The starting design is an 80-residue minibinder set against a bacterial target, the Type VII secretion system protein EssD-like domain-containing protein. All the structures and binding effects described here come from computation, not from measurement.

Target sequence: MVHNGYTRGSHFDEKGKLKPNQSYKAGKNQYDYTTDAQGRLKTAKADKLKMSGEDRLPHKKSTPGKLKGDHAGHLIGDRFGGSPDYDNLVSQTSKVNLSEFKKLENQWAKALDGVPPKDVKVNIKVNYPDAVSKRPSSFDVRYTIDGKPYRQVLTN

Starting binder sequence: GFTPEQVEEALIKLAEEKGVDEDEAQDRFERMVDKQDYAGNEPDQFEIDSSFEDQLREAFSASDELKALAEALIEYLKSQ

Modelled complex:
């Protein structure tokens, strides 16, 4: 089935929800994701983060557990070729989306745009407050820039 | 200065008061924030200067109602 100009992967069920306990690749740069036993996004990983080089794509807005004022935020940003579909989107507060993730993404983009360009690896773990909630409680963001490790936890 | 989430809070309140689509206002502001990221330093806060005003007006340039919303936001933020 074609949706938003591409075929959805088998990690979506017939209702368009993520299947539980999946490992899949998504987005233009084919980053790696997992889902938990509840079918919720669990991890997003870029072994080699890359700039997209293309115009920003419209993205889906109806992320699970979204509260009024929340954003549908990318785990791996559109500027890096992250998918605009629910296989890469979670409900985030405006502070997390517009400020905290944005600062990290700017740091990564600056490193990738350096002379010479630096290698960036990203591992994001999505935490939830319990087994039934669909809205993340925090993001544990671990990354390296030219092998040097960094970590930041973003409270949602 | 104002954090992006502070600016957005004011924007959405003004959009509601003016009957402007809040989702569209949020989307346009998010796109503006996304474009700020390659100037060498990402802002933790916006200063309400001519650069900010120009960027906001551009992001909200698609209709007279969006333009009016942008002007109301600028006026509000300057009054704080």
């Amino acid at each position: 089935m074609v949706h938003n100009g591409y075929t959805r992967g088998s990690h979506f069920d017939e209702k368009g929800k993520l299947k539980p306990n999946q490992s899949y690749k998504a987005g233009k740069n084919q980053y790696d994701y997992t889902t938990d036993a509840q079918g919720r996004l669990k991890t997003a990983k870029a072994d080699k983060l890359k700039m997209s080089g293309e115009d920003r794509l419209p993205h889906k807005k109806s992320t699970p557990g979204k509260l009024k004022g929340d954003h549908a935020g990318h785990l791996i940003g559109d500027r890096f070729g992250g998918s605009p579909d629910y296989d890469n989107l979670v409900s985030q507060t405006s502070k997390v989306n517009l400020s905290e993730f944005k600062k990290l993404e700017n740091q990564w983009a600056k490193a990738l745009d350096g002379v010479p360009p630096k290698d960036v690896k990203v591992n994001i773990k999505v935490n939830y407050p319990d087994a039934v909630s669909k809205r993340p409680s925090s993001f544990d963001v671990r990354y390296t820039i030219d092998g040097k490790p960094y970590r930041q936890v973003l409270t949602n | 200065g104002f954090t992006p989430e502070q600016v957005e809070e004011a924007l959405i309140k003004l959009a509601e008061e003016k009957g402007v689509d809040e989702d569209e206002a949020q989307d346009r502001f998010e796109r503006m924030v996304d474009k700020q990221d390659y100037a060498g330093n990402e802002p933790d806060q916006f200063e309400i200067d001519s650069s900010f005003e120009d960027q906001l007006r551009e992001a909200f340039s698609a209709s007279d109602e969006l333009k009016a919303l942008a002007e109301a936001l600028i006026e509000y933020l300057k009054s704080q």

On the binder's first helix, P4, E5 and E8 meet a target patch made of H71, S94, K95, L98 and S99. On its second helix, Q26 touches target H71, while F29, E30 and V33 gather around target L98. Binder D27 forms a salt bridge with target K61, as binder D34 does with target R56 and K102. Further along, binder Y38 rests against the target around R79, and a binder loop brings E42 and D44 up to target N106 and K103.

What does E42K, a charge reversal in the binder's loop, do?

Predicted binding is reduced, so the starting design remains the running best. The glutamate lies against target N106, whereas the lysine settles against target K102. Placing a positive side chain beside another lysine probably costs something, although contacts elsewhere also change, including the loss of binder E8's hydrogen bond to target S94.

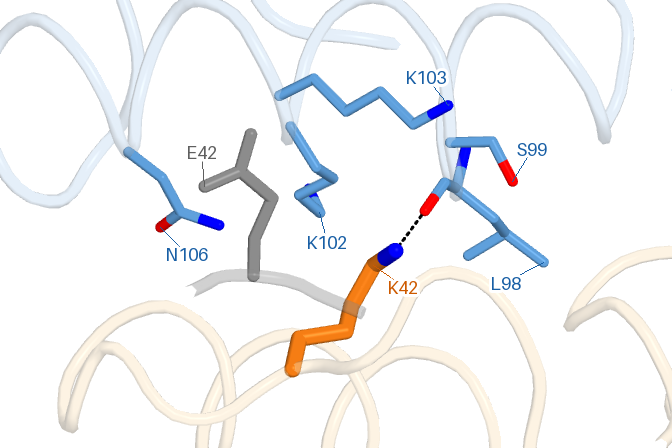
E42K is shown with the old side chain in gray, the new one in orange, and target L98, S99, K102, K103 and N106 in blue. In every panel, a dashed line is a polar contact in that particular model; only those that persist from model to model count as bonds in the text.

How does E8L, on the first helix, fare?

It scores about level with the running best and is not kept. Leucine preserves the contact with target L98 but cannot make the glutamate's hydrogen bonds to target H71 and S94. The binder shifts and brings its D23 against target K61, a rearrangement that may offset the loss.

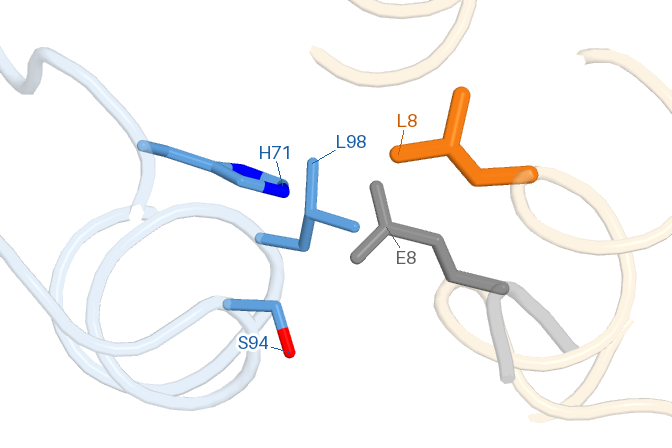
E8L appears with target H71, S94 and L98.

What happens with E5K, near the start of the same helix?

Predicted affinity falls, and E5 stays. The glutamate fits against target S94 and K95 and hydrogen-bonds to S99, while the lysine only grazes target S94 and L98. Repulsion from target K95 is a plausible reason why it fails to take the glutamate's place.

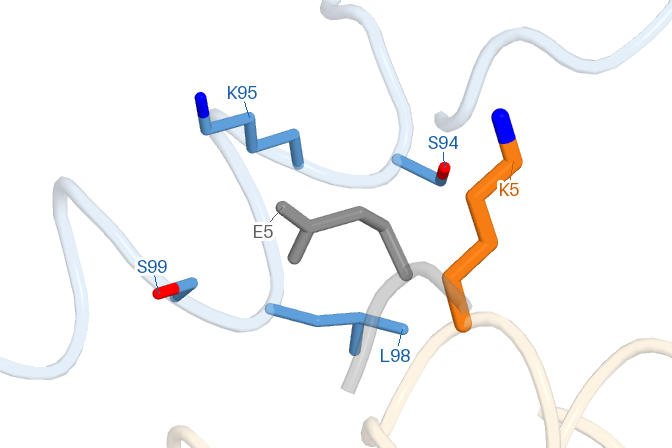
E5K is drawn beside target S94, K95, L98 and S99.

What comes of Y38R, on the second helix?

Predicted binding is improved, and this variant becomes the running best. The tyrosine leans on target M51, R79, A109 and D113. The arginine keeps the R79 contact, forms a salt bridge with target D78 and donates a hydrogen bond to the backbone of target E54. It also lies along target R56, where the new polar contacts appear to outweigh the closeness of a like charge.

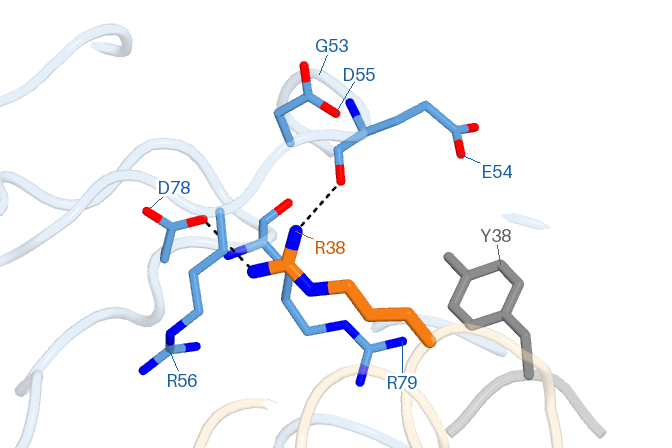
Y38R is shown with the old binder laid onto the new pose, near target E54, R56, D78 and R79.

With R38 in place, what is the effect of E30D, in the middle of the second helix?

The variant scores far below the running best. Binder E30 forms a salt bridge with target R56, hydrogen-bonds to target N97 and touches target L98. Aspartate has the same charge but is one carbon shorter, so it may not reach these partners. This remains a guess, because the variant cannot be placed on the target reliably.

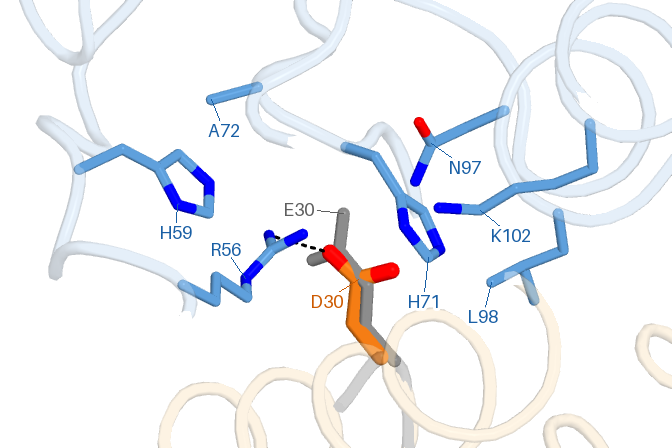
E30D appears among target residues including R56, N97 and L98.

What if R38A trims the binder's arginine to a methyl group?

Predicted affinity falls sharply, and R38 is retained. Alanine makes no lasting contact with the target, giving up the salt bridge to D78, the hydrogen bond to the E54 backbone and the contacts with R56 and R79. This suggests that arginine earns its place through its own interactions, beyond simply removing the tyrosine.

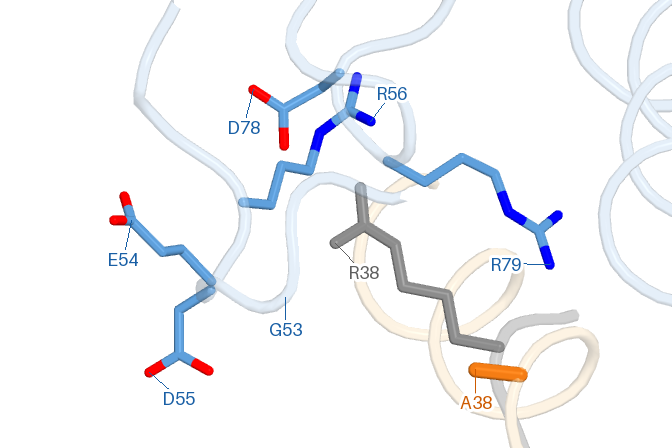
R38A is drawn with target E54, R56, D78 and R79.

How does the first helix take an aromatic ring, as in E5F?

Predicted binding is greatly reduced. Phenylalanine still sits against target S94 and K95, but it has no charge and cannot hydrogen-bond to target S99. Covering the same surface seems insufficient at this polar spot.

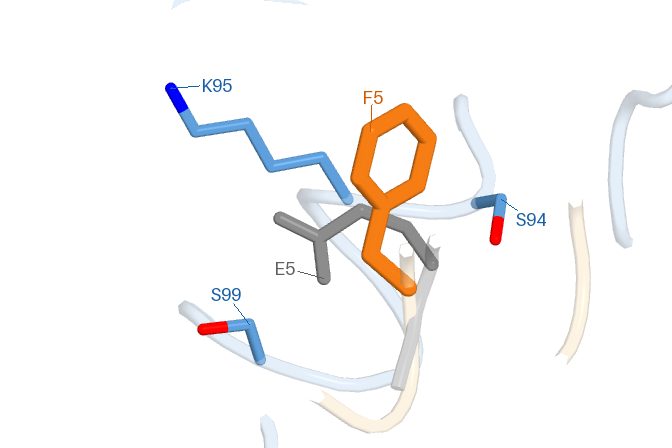
E5F is shown next to target S94, K95 and S99.

What does D44Y do in the binder's loop?

Predicted binding is essentially unchanged, and D44 stays. The aspartate's salt bridge with target K103 gives way to a tyrosine that lies against target K103 and N106 and hydrogen-bonds to the latter. The two arrangements appear to be worth about the same.

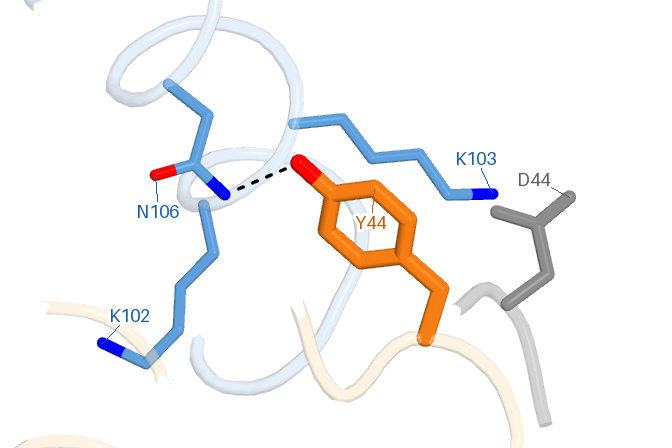
D44Y appears with target K102, K103 and N106.

Where does Q26D, on the second helix, leave the design?

It scores far below the running best. The glutamine hydrogen-bonds to the backbone of target D70 and rests on target H71. Aspartate is shorter, lacks the amide that donates this bond, and would bring a negative charge near D70. Any of these could matter, but the variant has no dependable modelled position from which to judge.

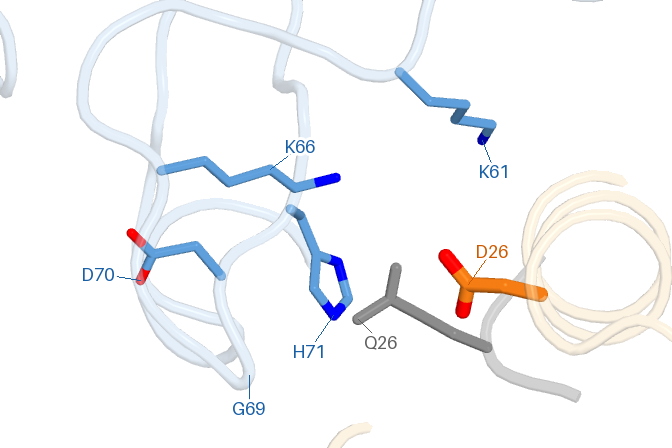
Q26D is drawn with target K61, K66, G69, D70 and H71.

What follows from E30F, which puts a large nonpolar side chain on the second helix?

A steep fall in predicted affinity follows. The ring touches target R56, N97, L98 and K102, so it reaches the glutamate's partners, but the salt bridge to R56 and the hydrogen bond to N97 are gone. The site apparently needs the carboxylate as well as the reach.

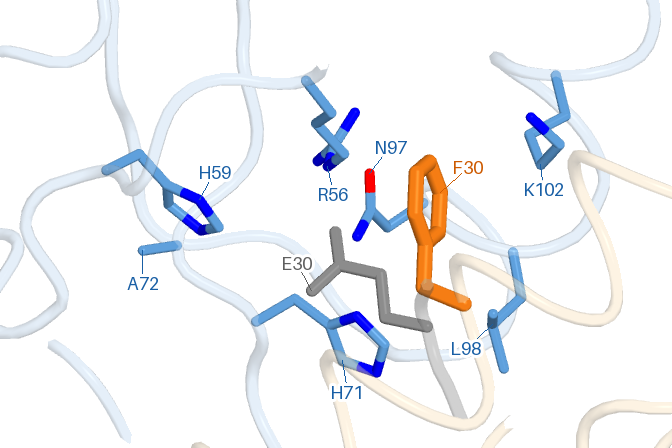
E30F is shown among target residues including R56, N97, L98 and K102.

How does D34T, one helical turn further on, compare?

Predicted binding is about the same, and the substitution is not carried forward. Threonine has no persistent target contact, so the aspartate's salt bridges with target R56 and K102 disappear. The binder shifts, bringing its V33 against target K102 and its Q36 against target R79. These contacts may compensate, though they do not clearly explain why the loss costs so little.

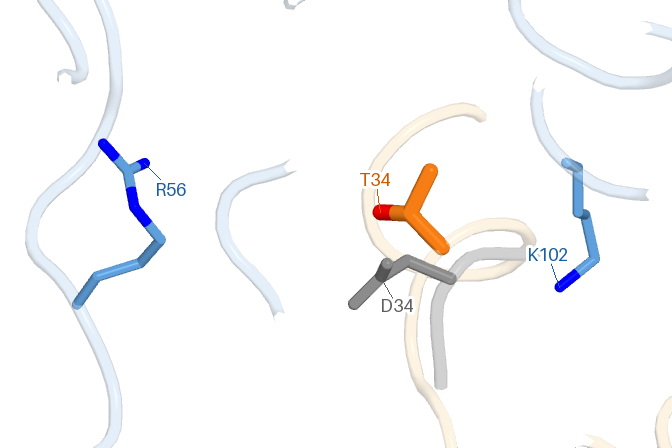
D34T appears with target R56 and K102.

What does D37N, an exchange of acid for amide on the second helix, bring?

Predicted affinity rises, and N37 joins R38 in the running best. The aspartate simply touches target N106. Asparagine keeps that contact, adds a hydrogen bond to N106 and also rests against target K102. An amide can donate as well as accept hydrogen bonds, which probably makes it the better partner for the target's asparagine.

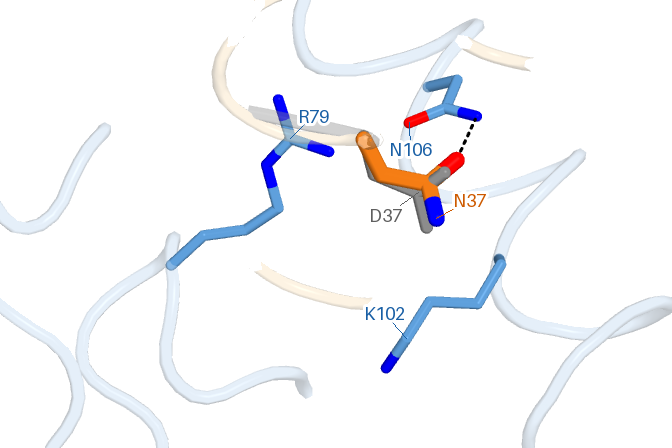
D37N is drawn beside target R79, K102 and N106.

What is the result of Q45L, in the binder's loop?

The variant scores level with the running best, and Q45 stays. Neither glutamine nor leucine holds a contact with the target here, which is consistent with the lack of effect.

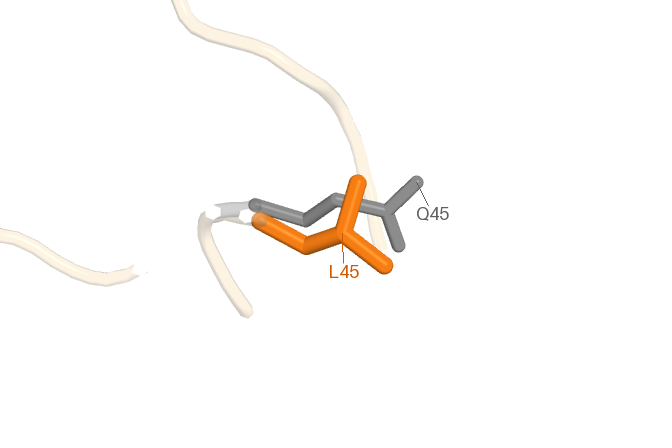
Q45L is shown with no target residue near enough to be drawn.

What does E5F do now that the binder carries both N37 and R38?

Predicted binding is again greatly reduced. Of the glutamate's target partners, S94, K95 and S99, the ring touches only K95, and the hydrogen bond to S99 is lost. The change on the second helix does not seem to relax the need for a polar group here.

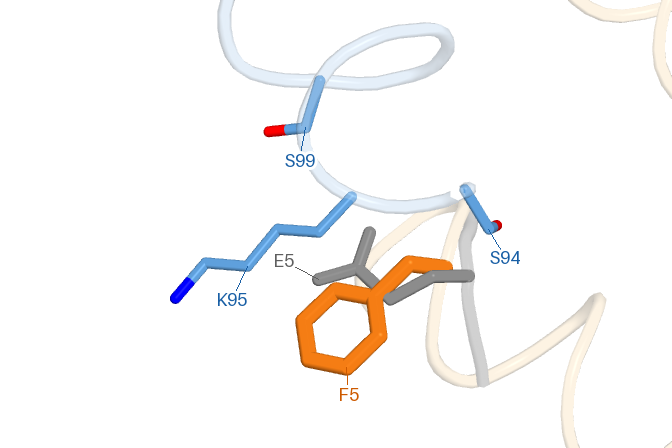
E5F appears with target S94, K95 and S99.

How does the second helix respond to E30N?

Predicted affinity drops a long way. In the running best, binder E30 forms salt bridges with target R56 and K61 and hydrogen-bonds to target N97. Asparagine retains only the contact with target L98, while binder N37 and R38 lose their hydrogen bonds to target N106 and E54. Taken with the aspartate and phenylalanine variants, this points to a need for both length and negative charge.

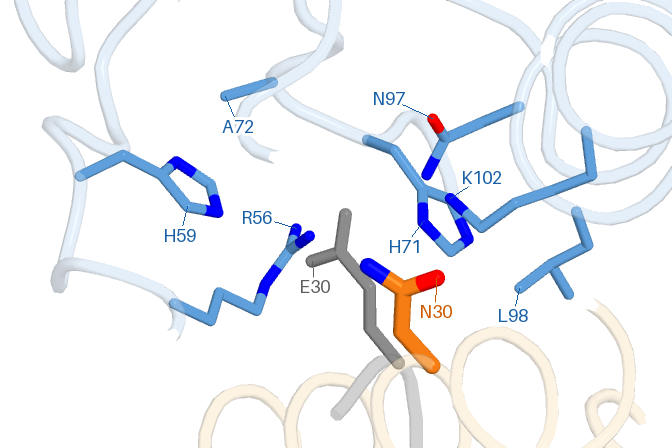
E30N is drawn among target residues including R56, N97 and L98.

And what of E5K, made alongside N37 and R38?

It scores far below the running best. The lysine merely brushes target S94, leaving behind the glutamate's contact with target K95 and hydrogen bond to target S99. Binder R38 also loses its bond to the backbone of target E54. As before, a positive charge seems poorly suited to the neighbourhood of K95.

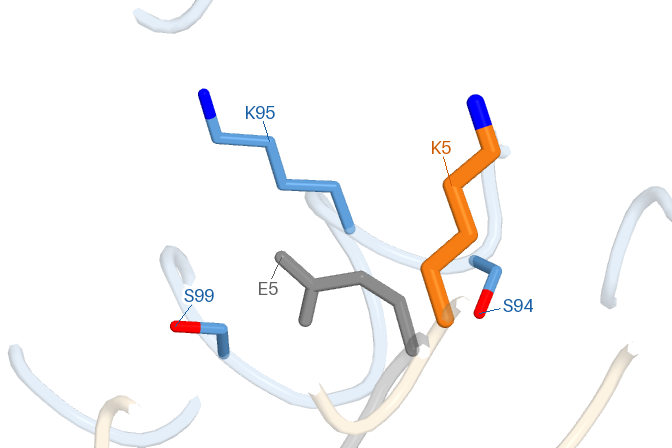
E5K is shown next to target S94, K95 and S99.

What happens when E5Q keeps the side chain's length and removes its charge?

Predicted binding is reduced, so E5 stays. Glutamine touches target S94 and K95 and hydrogen-bonds to S99 just as glutamate does, so its own contacts do not explain the difference. A lost attraction to the positive charge of K95 would fit this result and those for lysine and phenylalanine, although binder E8 also slips away from target L98.

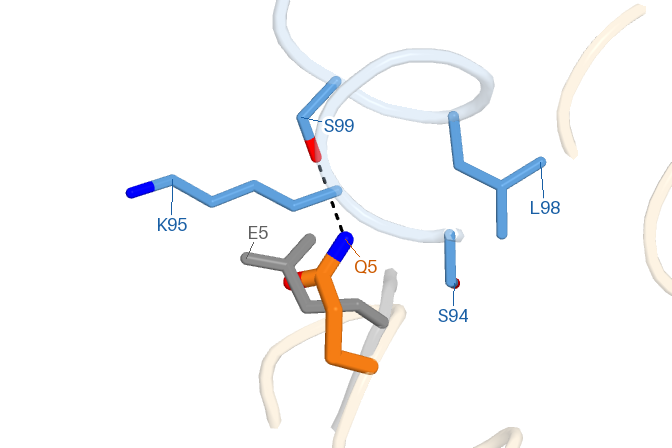
E5Q appears with target S94, K95, L98 and S99.

The best design overall carries D37N and Y38R. It scores far above the starting design, and its interface is predicted with confidence.

Final binder sequence: GFTPEQVEEALIKLAEEKGVDEDEAQDRFERMVDKQNRAGNEPDQFEIDSSFEDQLREAFSASDELKALAEALIEYLKSQ

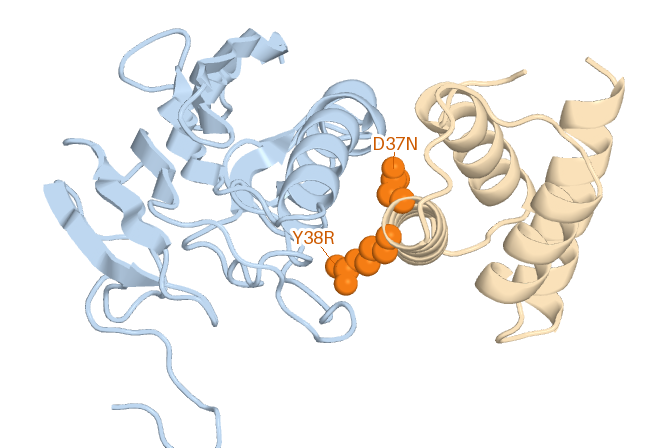
The whole final complex is shown with the target in pale blue, the binder in pale orange, and the changed side chains, N37 and R38, as orange spheres.

What, then, does this target want from a binder?

The predictions favor glutamate at binder position 5, beside target K95 and S99, and at position 30, where it reaches target R56, K61 and N97. They favor hydrogen-bonding amides at position 26, for the backbone of target D70, and at position 37, for target N106. At position 38 they favor an arginine that reaches target D78 and the E54 backbone. Binder P4, F29 and V33 supply nonpolar cover for target L98, though no variant tests them, while positions 8, 34, 44 and 45 each tolerate the one substitution tried.

The predictions argue against lysine at binder positions 5 and 42, phenylalanine or a neutral amide in place of E5 or E30, and shortening as in Q26D, E30D or R38A. Although the target site is rich in lysine and arginine, negative charge on the binder appears to help only where its position and reach suit the target residues nearby.